Engineer: The target is Homologous-pairing protein 2 winged helix domain-containing protein: MADSQANSVPRQPGEPPPEQVYAEMNPCEPYSVSNIVDTFEDTSRWTVQRRLNTLVEDGKISKKKHGENRVSYWIPK

The starting antibody Fv, numbered sequentially along its heavy (H:) and light (L:) chains, is: VH: EVKLVESGGGLVQPGGSLKLSCAASGITIEDDELSWVRQTPEKRLEWVAYIKSDGGNKYYPDTVKGRFTISRDNAKNSLYLQMSSLRSEDTAMYYCAREFSRDYSYYITEVWGAGTTVTVSS VL: DIQMTQSPSSLSASLGGKVTITCKASQDVDDLLAWYQHKPGKGPRLLIQYASLLEPDIPSRFTGSGSGRDYSFSISNLEPEDIAIYYCLQLNFPLTFGGGTQLEIK

The predicted pose of the binder on its target:
Amino acid sequence: MADSQANSVPRQPGEPPPEQVYAEMNPCEPYSVSNIVDTFEDTSRWTVQRRLNTLVEDGKISKKKHGENRVSYWIPK
Amino acid sequence: EVKLVESGGGLVQPGGSLKLSCAASGITIEDDELSWVRQTPEKRLEWVAYIKSDGGNKYYPDTVKGRFTISRDNAKNSLYLQMSSLRSEDTAMYYCAREFSRDYSYYITEVWGAGTTVTVSS
Amino acid sequence: DIQMTQSPSSLSASLGGKVTITCKASQDVDDLLAWYQHKPGKGPRLLIQYASLLEPDIPSRFTGSGSGRDYSFSISNLEPEDIAIYYCLQLNFPLTFGGGTQLEIK
Repeated sequence: MADSQANSVPRQPGEPPPEQVYAEMNPCEPYSVSNIVDTFEDTSRWTVQRRLNTLVEDGKISKKKHGENRVSYWIPK
Repeated sequence: EVKLVESGGGLVQPGGSLKLSCAASGITIEDDELSWVRQTPEKRLEWVAYIKSDGGNKYYPDTVKGRFTISRDNAKNSLYLQMSSLRSEDTAMYYCAREFSRDYSYYITEVWGAGTTVTVSS
Repeated sequence: DIQMTQSPSSLSASLGGKVTITCKASQDVDDLLAWYQHKPGKGPRLLIQYASLLEPDIPSRFTGSGSGRDYSFSISNLEPEDIAIYYCLQLNFPLTFGGGTQLEIK
């Protein structure tokens, strides 16, 4: 199996995948998009938002609106 | 009413410096991601700087990296672009923009200023 | 960097007609693509995000489609207010715009 630890692999468009965004979340803790974007160095907010939307559509996380401009995401129990 | 107002543009010689300012009113920009975008005389749009809400992470394309610095002052509700080592290809209309997700996970790049002109000419 | 090739650079069409503008990315952008309208004296106006999601208050005669590297934007039932330059923007860092399309109404 090829060595997976090489630092030279170029970033691909659309990184991180939904699974990697999910891995940054602890169960039953609320997150904003900004909380998750902050865990990635070079990932755009649009990419993270698209990943969160995918996770909601797949039933892996829930979301709740807290007024006009704030949304929380979490892994349900 | 939400507004962004750019200022600080002008005529400058190659190698010179300018500092652009963007004052926000009608909103608090503290939690927002902010950008500078320019339109060249050829009508191309170029994204030239981005700053995350915490002010720590800043992004630039290679064309301006090392010469331009984006910064924010949340207490003054303002965004800045420090430009140095200016070149003729930096001549453009410079816009500041607030990018923010509206309800239900949509993005809105709703608020842009009307721009400030930078002309780099000998 | 991801390059966006936008076509055509200019076009002219009749009132009530339909136009289509295309953007081709140098790499797959996974629908991370937006369309903007820009008129003189104003900042750009966001019309569509994520390839096909129309922004609030934008008329439904504006549409977007595509996937992967190939994206299209159309305006139907053209009105005089549609005279503008239109741009695509891919939403991975570093953000890159297409070259723009000047629309004229004859």

Analyst: Every structure and effect on binding here comes from computation, not experiment.

Engineer: In the first trial, does L:L32Y make the binder stick better to the target?

Analyst: No, predicted binding is much worse. L:Leu32, in CDR-L1, rests against target Trp46, Thr47 and Arg50. With tyrosine there, the complex cannot be placed reliably, so the new contacts are unknown. The larger, rigid ring may not fit where leucine does. The starting design remains the reference, meaning the best design so far.

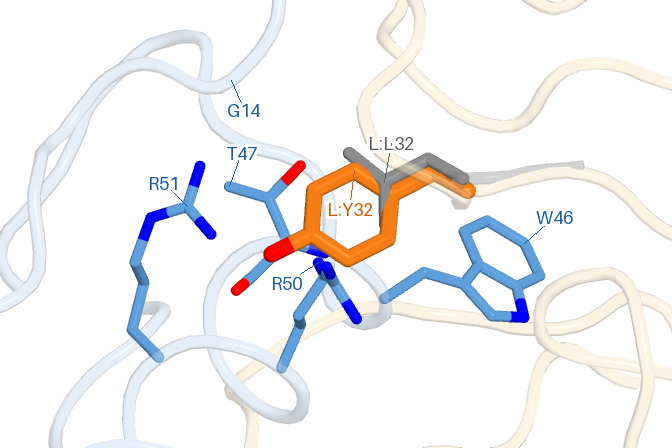
L:L32Y overlaid on the earlier pose near target Trp46, Thr47 and Arg50, with the old side chain gray, the new one orange and target residues blue. Dashes in these pictures mark polar contacts in a single prediction; a bond that most other predictions lack is treated as absent in the text.

Engineer: What happens to binding with L:L95A?

Analyst: It is predicted to fall sharply. L:Leu95, in CDR-L3, also touches target Trp46, and the alanine variant has no dependable binding geometry. A methyl group probably cannot replace leucine's nonpolar contact with the indole ring.

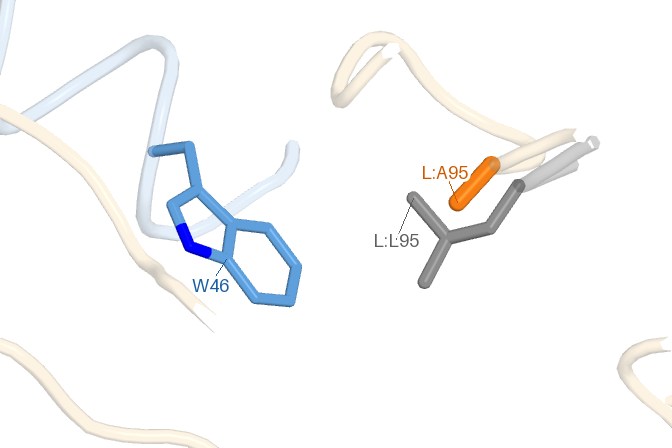
L:L95A overlaid on the earlier pose beside target Trp46.

Engineer: Does H:Y107H weaken or strengthen the association?

Analyst: It weakens it greatly in the model. H:Tyr107, in CDR-H3, has no consistent contact with the target, and the histidine variant's placement is uncertain, so contacts do not explain the loss. The tyrosine might support the loop's shape.

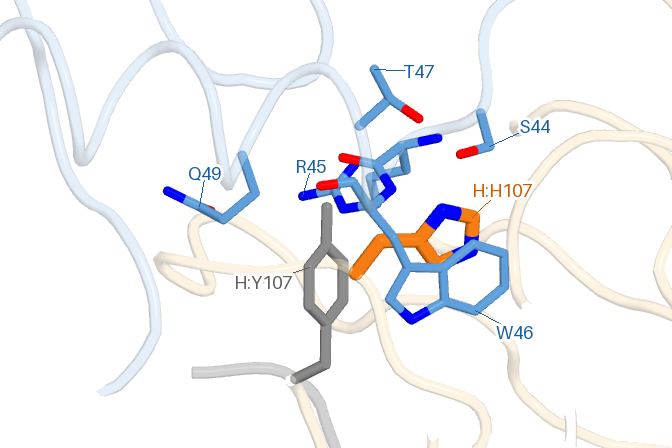
H:Y107H overlaid on the earlier pose near target Arg45, Trp46 and Gln49.

Engineer: Are H:F100L, L:Y50V and L:L95M together enhancing, neutral or detrimental?

Analyst: Detrimental to predicted affinity. L:Tyr50, in CDR-L2, and L:Leu95 both lie against target Trp46, while H:Phe100, in CDR-H3, makes no lasting contact. The variant yields no trustworthy pose. Valine removes an aromatic surface and methionine is more flexible than leucine, so the fit around Trp46 may loosen, but no single substitution can be blamed.

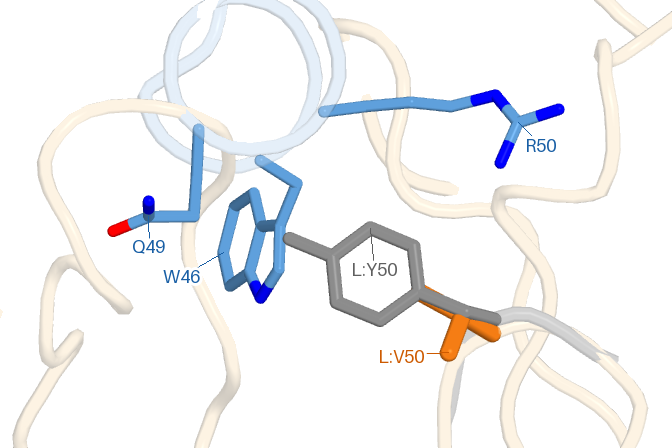
L:Y50V overlaid on the earlier pose near target Trp46, Gln49 and Arg50.

Engineer: Does combining H:D103S, L:D31N and L:L91D weaken or strengthen binding?

Analyst: It weakens predicted binding considerably, and leaves the pose unresolved. In the reference, L:Asp31 in CDR-L1 forms a salt bridge with target Arg50, which neutral asparagine cannot do. L:Leu91 in CDR-L3 touches target Trp46 and hydrogen-bonds through its backbone to target Ser44; aspartate would put a charge against that ring. Either could hurt, and H:Asp103 in CDR-H3, though it has no regular target contact, cannot be excluded.

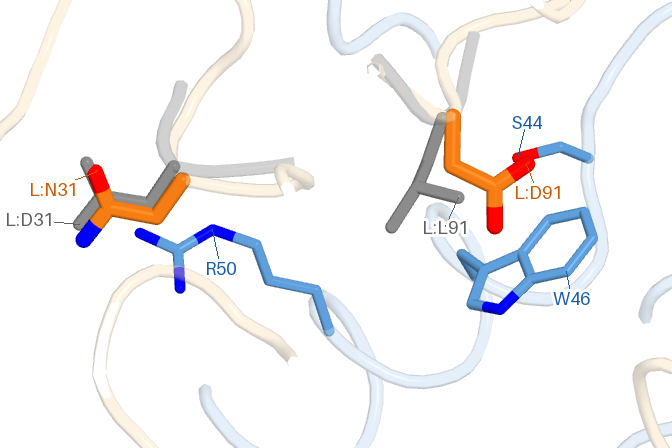
L:L91D and L:D31N overlaid on the earlier pose with target Ser44, Trp46 and Arg50.

Engineer: What would you expect H:D103H, L:L32D and L:L91W to do together, if anything?

Analyst: Probably weaken binding a great deal. H:Asp103 has no stable contact to lose, but both leucines border target Trp46. One becomes charged and the other much bulkier, and no convincing pose emerges. Target Arg50 might seem a good partner for an aspartate at L:32, yet this combination shows no benefit. The individual effects remain entangled.

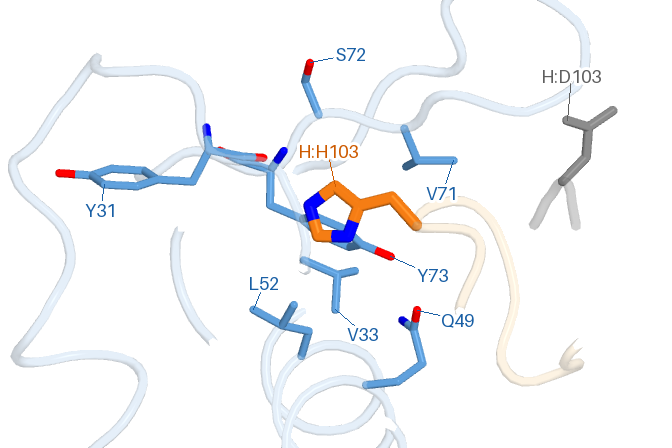
H:D103H overlaid on the earlier pose near target Val33, Gln49 and Val71.

Engineer: Does H:D54Q make the binder stick better?

Analyst: Yes, it improves predicted binding. H:Asp54, in CDR-H2, sits close to target Asp38, pairing negative charge with negative charge. The neutral glutamine instead rests against Asp38 and hydrogen-bonds to it through the binder backbone, so relief of repulsion is a likely reason.

The pose also moves. H:Asp31 gains a backbone hydrogen bond to target Ser34, H:Ser101 bonds to target Gln49, and H:Ile108 meets target Arg45, while H:Tyr59 leaves target Asp42. This variant becomes the reference.

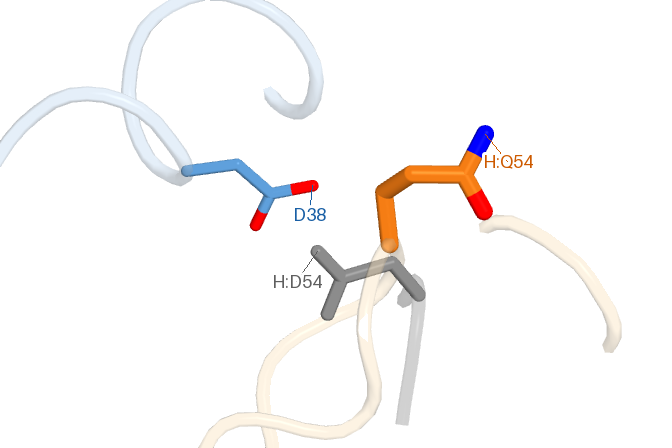
H:D54Q beside target Asp38, with the old binder overlaid on the new pose.

Engineer: What happens to binding with H:I108V and L:F93P?

Analyst: It drops steeply in the prediction. H:Ile108, in CDR-H3, contacts target Arg45, Trp46 and Gln49, and L:Phe93, in CDR-L3, covers target Asp42, Thr43 and Ser44. The variant has no reliable placement. Valine trims just a methyl group, whereas proline removes an aromatic ring and constrains the backbone. Proline looks more disruptive, but this trial cannot separate them.

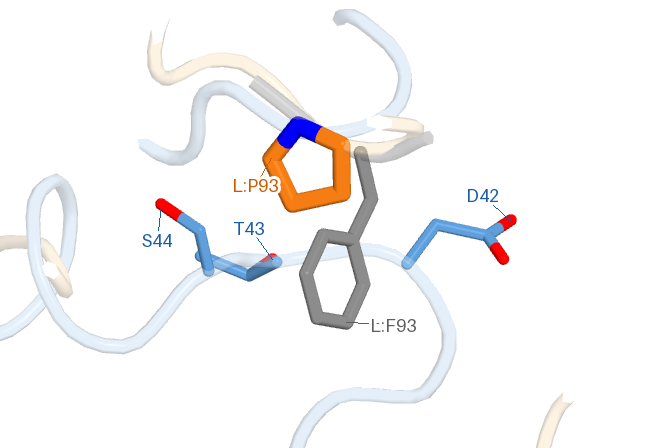
L:F93P overlaid on the earlier pose beside target Asp42, Thr43 and Ser44.

Engineer: Does L:L32A weaken or strengthen the association?

Analyst: It weakens it severely, according to the model. L:Leu32 still touches target Trp46, Thr47 and Arg50 in the reference, and with alanine the binding geometry becomes uncertain. Since both enlarging and shrinking this side chain are unfavorable, the site seems to need a close fit.

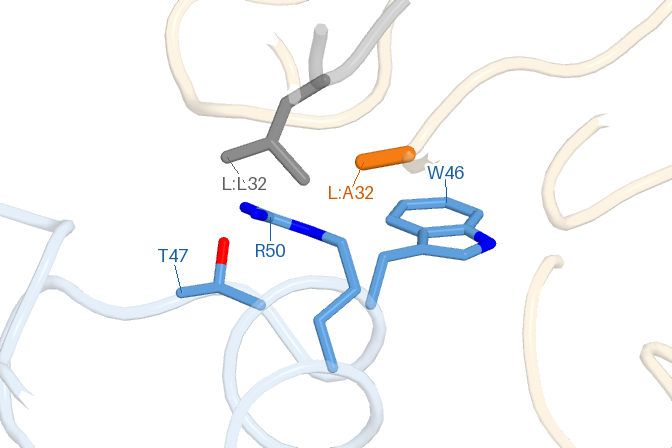
L:L32A beside target Trp46, Thr47 and Arg50.

Engineer: How would you classify H:F100D: enhancing, neutral or detrimental?

Analyst: Detrimental, as modelled. In the current reference H:Phe100 leans on target Asn69, while the aspartate only grazes target Arg45, with no salt bridge. The binder repositions, gaining hydrogen bonds from L:Gln49 to target Trp46 and from L:Asn92 to target Thr47, but losing those to target Ser34, Asp38 and Gln49 that arrived with H:D54Q. The aromatic ring may help hold the heavy chain in place. The reference stays unchanged.

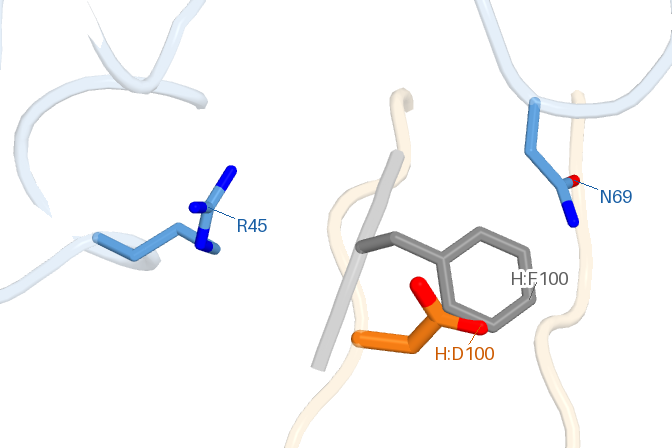
H:F100D with target Arg45 and Asn69.

Engineer: Do H:Y106G and H:E110I together weaken or strengthen binding?

Analyst: They strengthen predicted binding greatly. Both are in CDR-H3. H:Tyr106 lies against target Asn53, and its replacement glycine only brushes target Gln49. H:Glu110 scarcely reaches target Trp46, whereas isoleucine packs against it. A nonpolar side chain plausibly suits the indole better than a carboxylate, and glycine may let the loop rearrange, though neither is tested alone.

Elsewhere, H:Glu33 gains a hydrogen bond to target Ser34, and H:Tyr104 reaches target Lys63 and Lys64. Lost are H:Glu33's packing against target Arg45, H:Ser101's bond to target Gln49 and L:Tyr50's bond to the target Trp46 backbone. Both substitutions enter the reference.

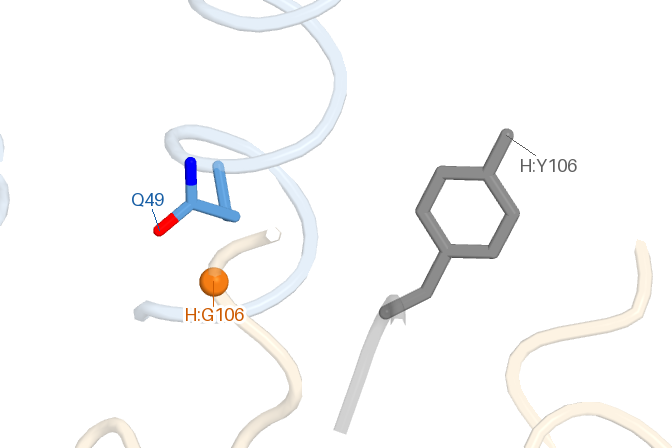
H:Y106G near target Gln49, with the old binder overlaid on the new pose.

Engineer: What would you expect from L:L32I?

Analyst: Probably much weaker binding. L:Leu32 now rests only on target Arg50, while isoleucine touches Trp46 and Thr47 as well. H:Tyr59 also engages target Glu41, and L:Asp30 gains a salt bridge to target Arg51. However, L:Phe93 loses target Ser44 and L:Leu95 loses target Trp46. The gains make the size of the decline hard to explain, but isoleucine branches closer to the backbone and may disturb the neighboring CDR-L3 fit. Leucine's particular shape appears to matter.

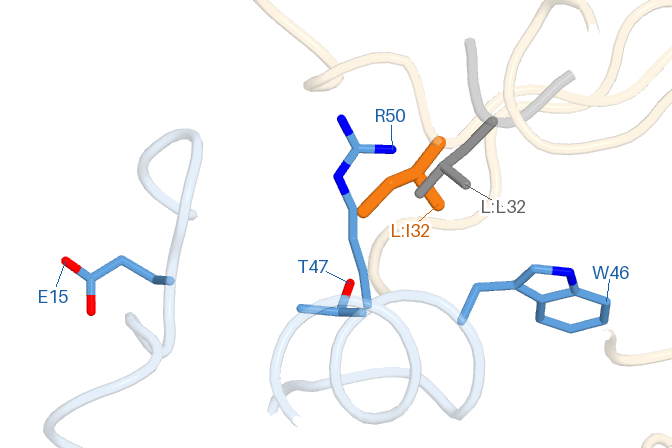
L:L32I near target Trp46, Thr47 and Arg50.

Engineer: Do H:Y59K and L:F93P make the binder stick better?

Analyst: No, computed binding is far worse. At H:59, in CDR-H2, neither tyrosine nor lysine now holds a target contact. Proline at L:93 keeps target Thr43 and Ser44 but loses Asp42. H:Glu33 and H:Lys52 also give up contacts around target Val37 and Asp38. New interactions with target Asn69 and the backbones of target Gly14 and Trp46 apparently do not compensate. Proline is a suspect again, but is still not isolated.

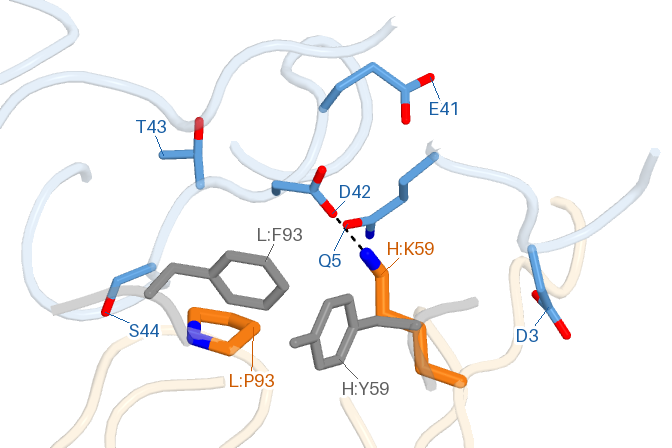
L:F93P and H:Y59K near target Glu41, Asp42, Thr43 and Ser44.

Engineer: What happens with L:F93P alone?

Analyst: Predicted binding decreases sharply. Phenylalanine spans target Asp42 through Ser44, and the proline variant cannot be positioned with confidence. This substitution is therefore damaging by itself, perhaps through lost surface, a distorted loop or both. It could account for the losses in both earlier combinations containing it.

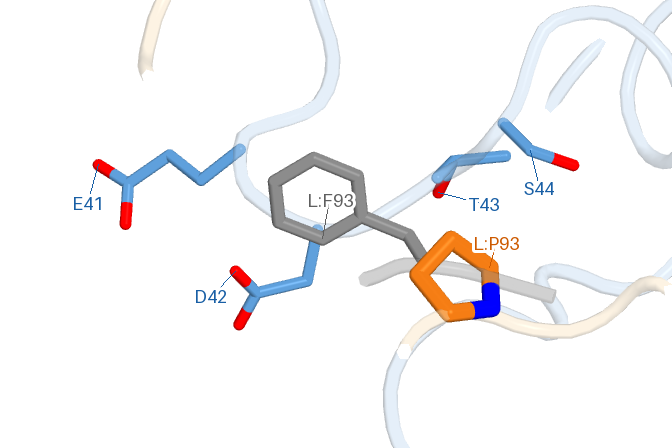
L:F93P beside target Asp42, Thr43 and Ser44.

Engineer: Does the variant with H:R102S, H:S105T and H:I108V weaken or strengthen the association?

Analyst: It strengthens it in the prediction. Within CDR-H3, serine at H:102 skims target Asn69, as arginine does. Threonine at H:105 drops serine's faint contacts with target Gln49, Asn53 and Lys63. Valine at H:108 keeps isoleucine's contacts with target Arg45, Trp46 and Gln49.

The gains appear nearby: H:Phe100 meets target Asn69, H:Ser101 regains its bond to target Gln49, and H:Asp103 makes a backbone hydrogen bond to target Lys65, while H:Tyr104 releases target Lys63 and Lys64. The loop may settle better, and removing arginine could help near a basic surface, but credit belongs to the set. All three are kept.

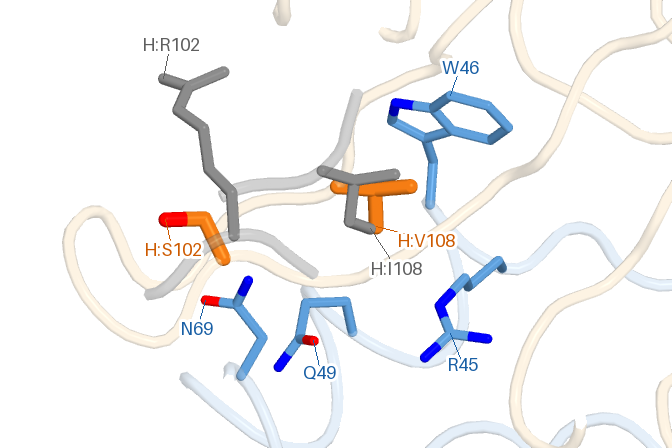
H:I108V and H:R102S with target Arg45, Trp46, Gln49 and Asn69.

Engineer: Which design is best overall?

Analyst: That last variant, carrying H:D54Q, H:R102S, H:S105T, H:Y106G, H:I108V and H:E110I. It has a confidently modelled interface and far better predicted binding than the start. Its sequence is: VH: EVKLVESGGGLVQPGGSLKLSCAASGITIEDDELSWVRQTPEKRLEWVAYIKSQGGNKYYPDTVKGRFTISRDNAKNSLYLQMSSLRSEDTAMYYCAREFSSDYTGYVTIVWGAGTTVTVSS VL: DIQMTQSPSSLSASLGGKVTITCKASQDVDDLLAWYQHKPGKGPRLLIQYASLLEPDIPSRFTGSGSGRDYSFSISNLEPEDIAIYYCLQLNFPLTFGGGTQLEIK

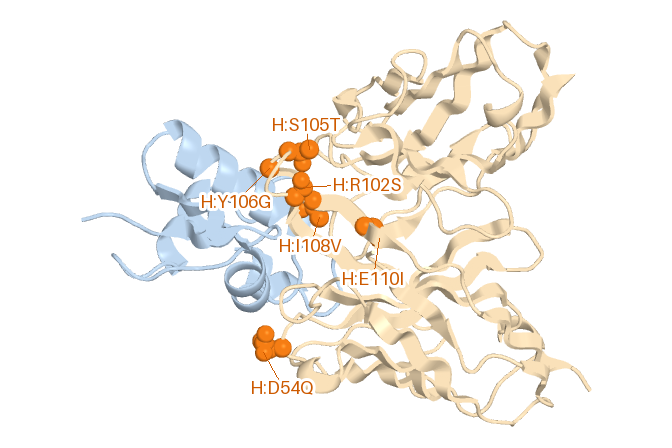
The whole final complex, with the target pale blue, the binder pale orange and side chains that differ from the start as orange spheres.

Engineer: What does this target want from a binder?

Analyst: The predictions favor a largely nonpolar enclosure for target Trp46, built from L:Tyr50, L:Leu91, L:Leu95, H:Val108 and H:Ile110, alongside H:Glu99. They favor leucine at L:32 against target Arg50, phenylalanine at L:93 across target Asp42 to Ser44, and keeping H:Phe100 and H:Tyr107.

Around that core, the best model pairs acids with target arginines, H:Glu33 with Arg45 and L:Asp30 with Arg50, while H:Lys52 bonds to the target backbone at Val37 and Phe40. Small CDR-H3 residues add hydrogen bonds, H:Ser101 to target Arg45 and Gln49 and H:Gly106 to target Asn53. Neutral glutamine is preferred at H:54.

The predictions disfavor a negative charge facing target Asp38, aspartate at H:100, proline at L:93, trimming L:Leu95 to alanine, and reshaping L:Leu32, even to isoleucine.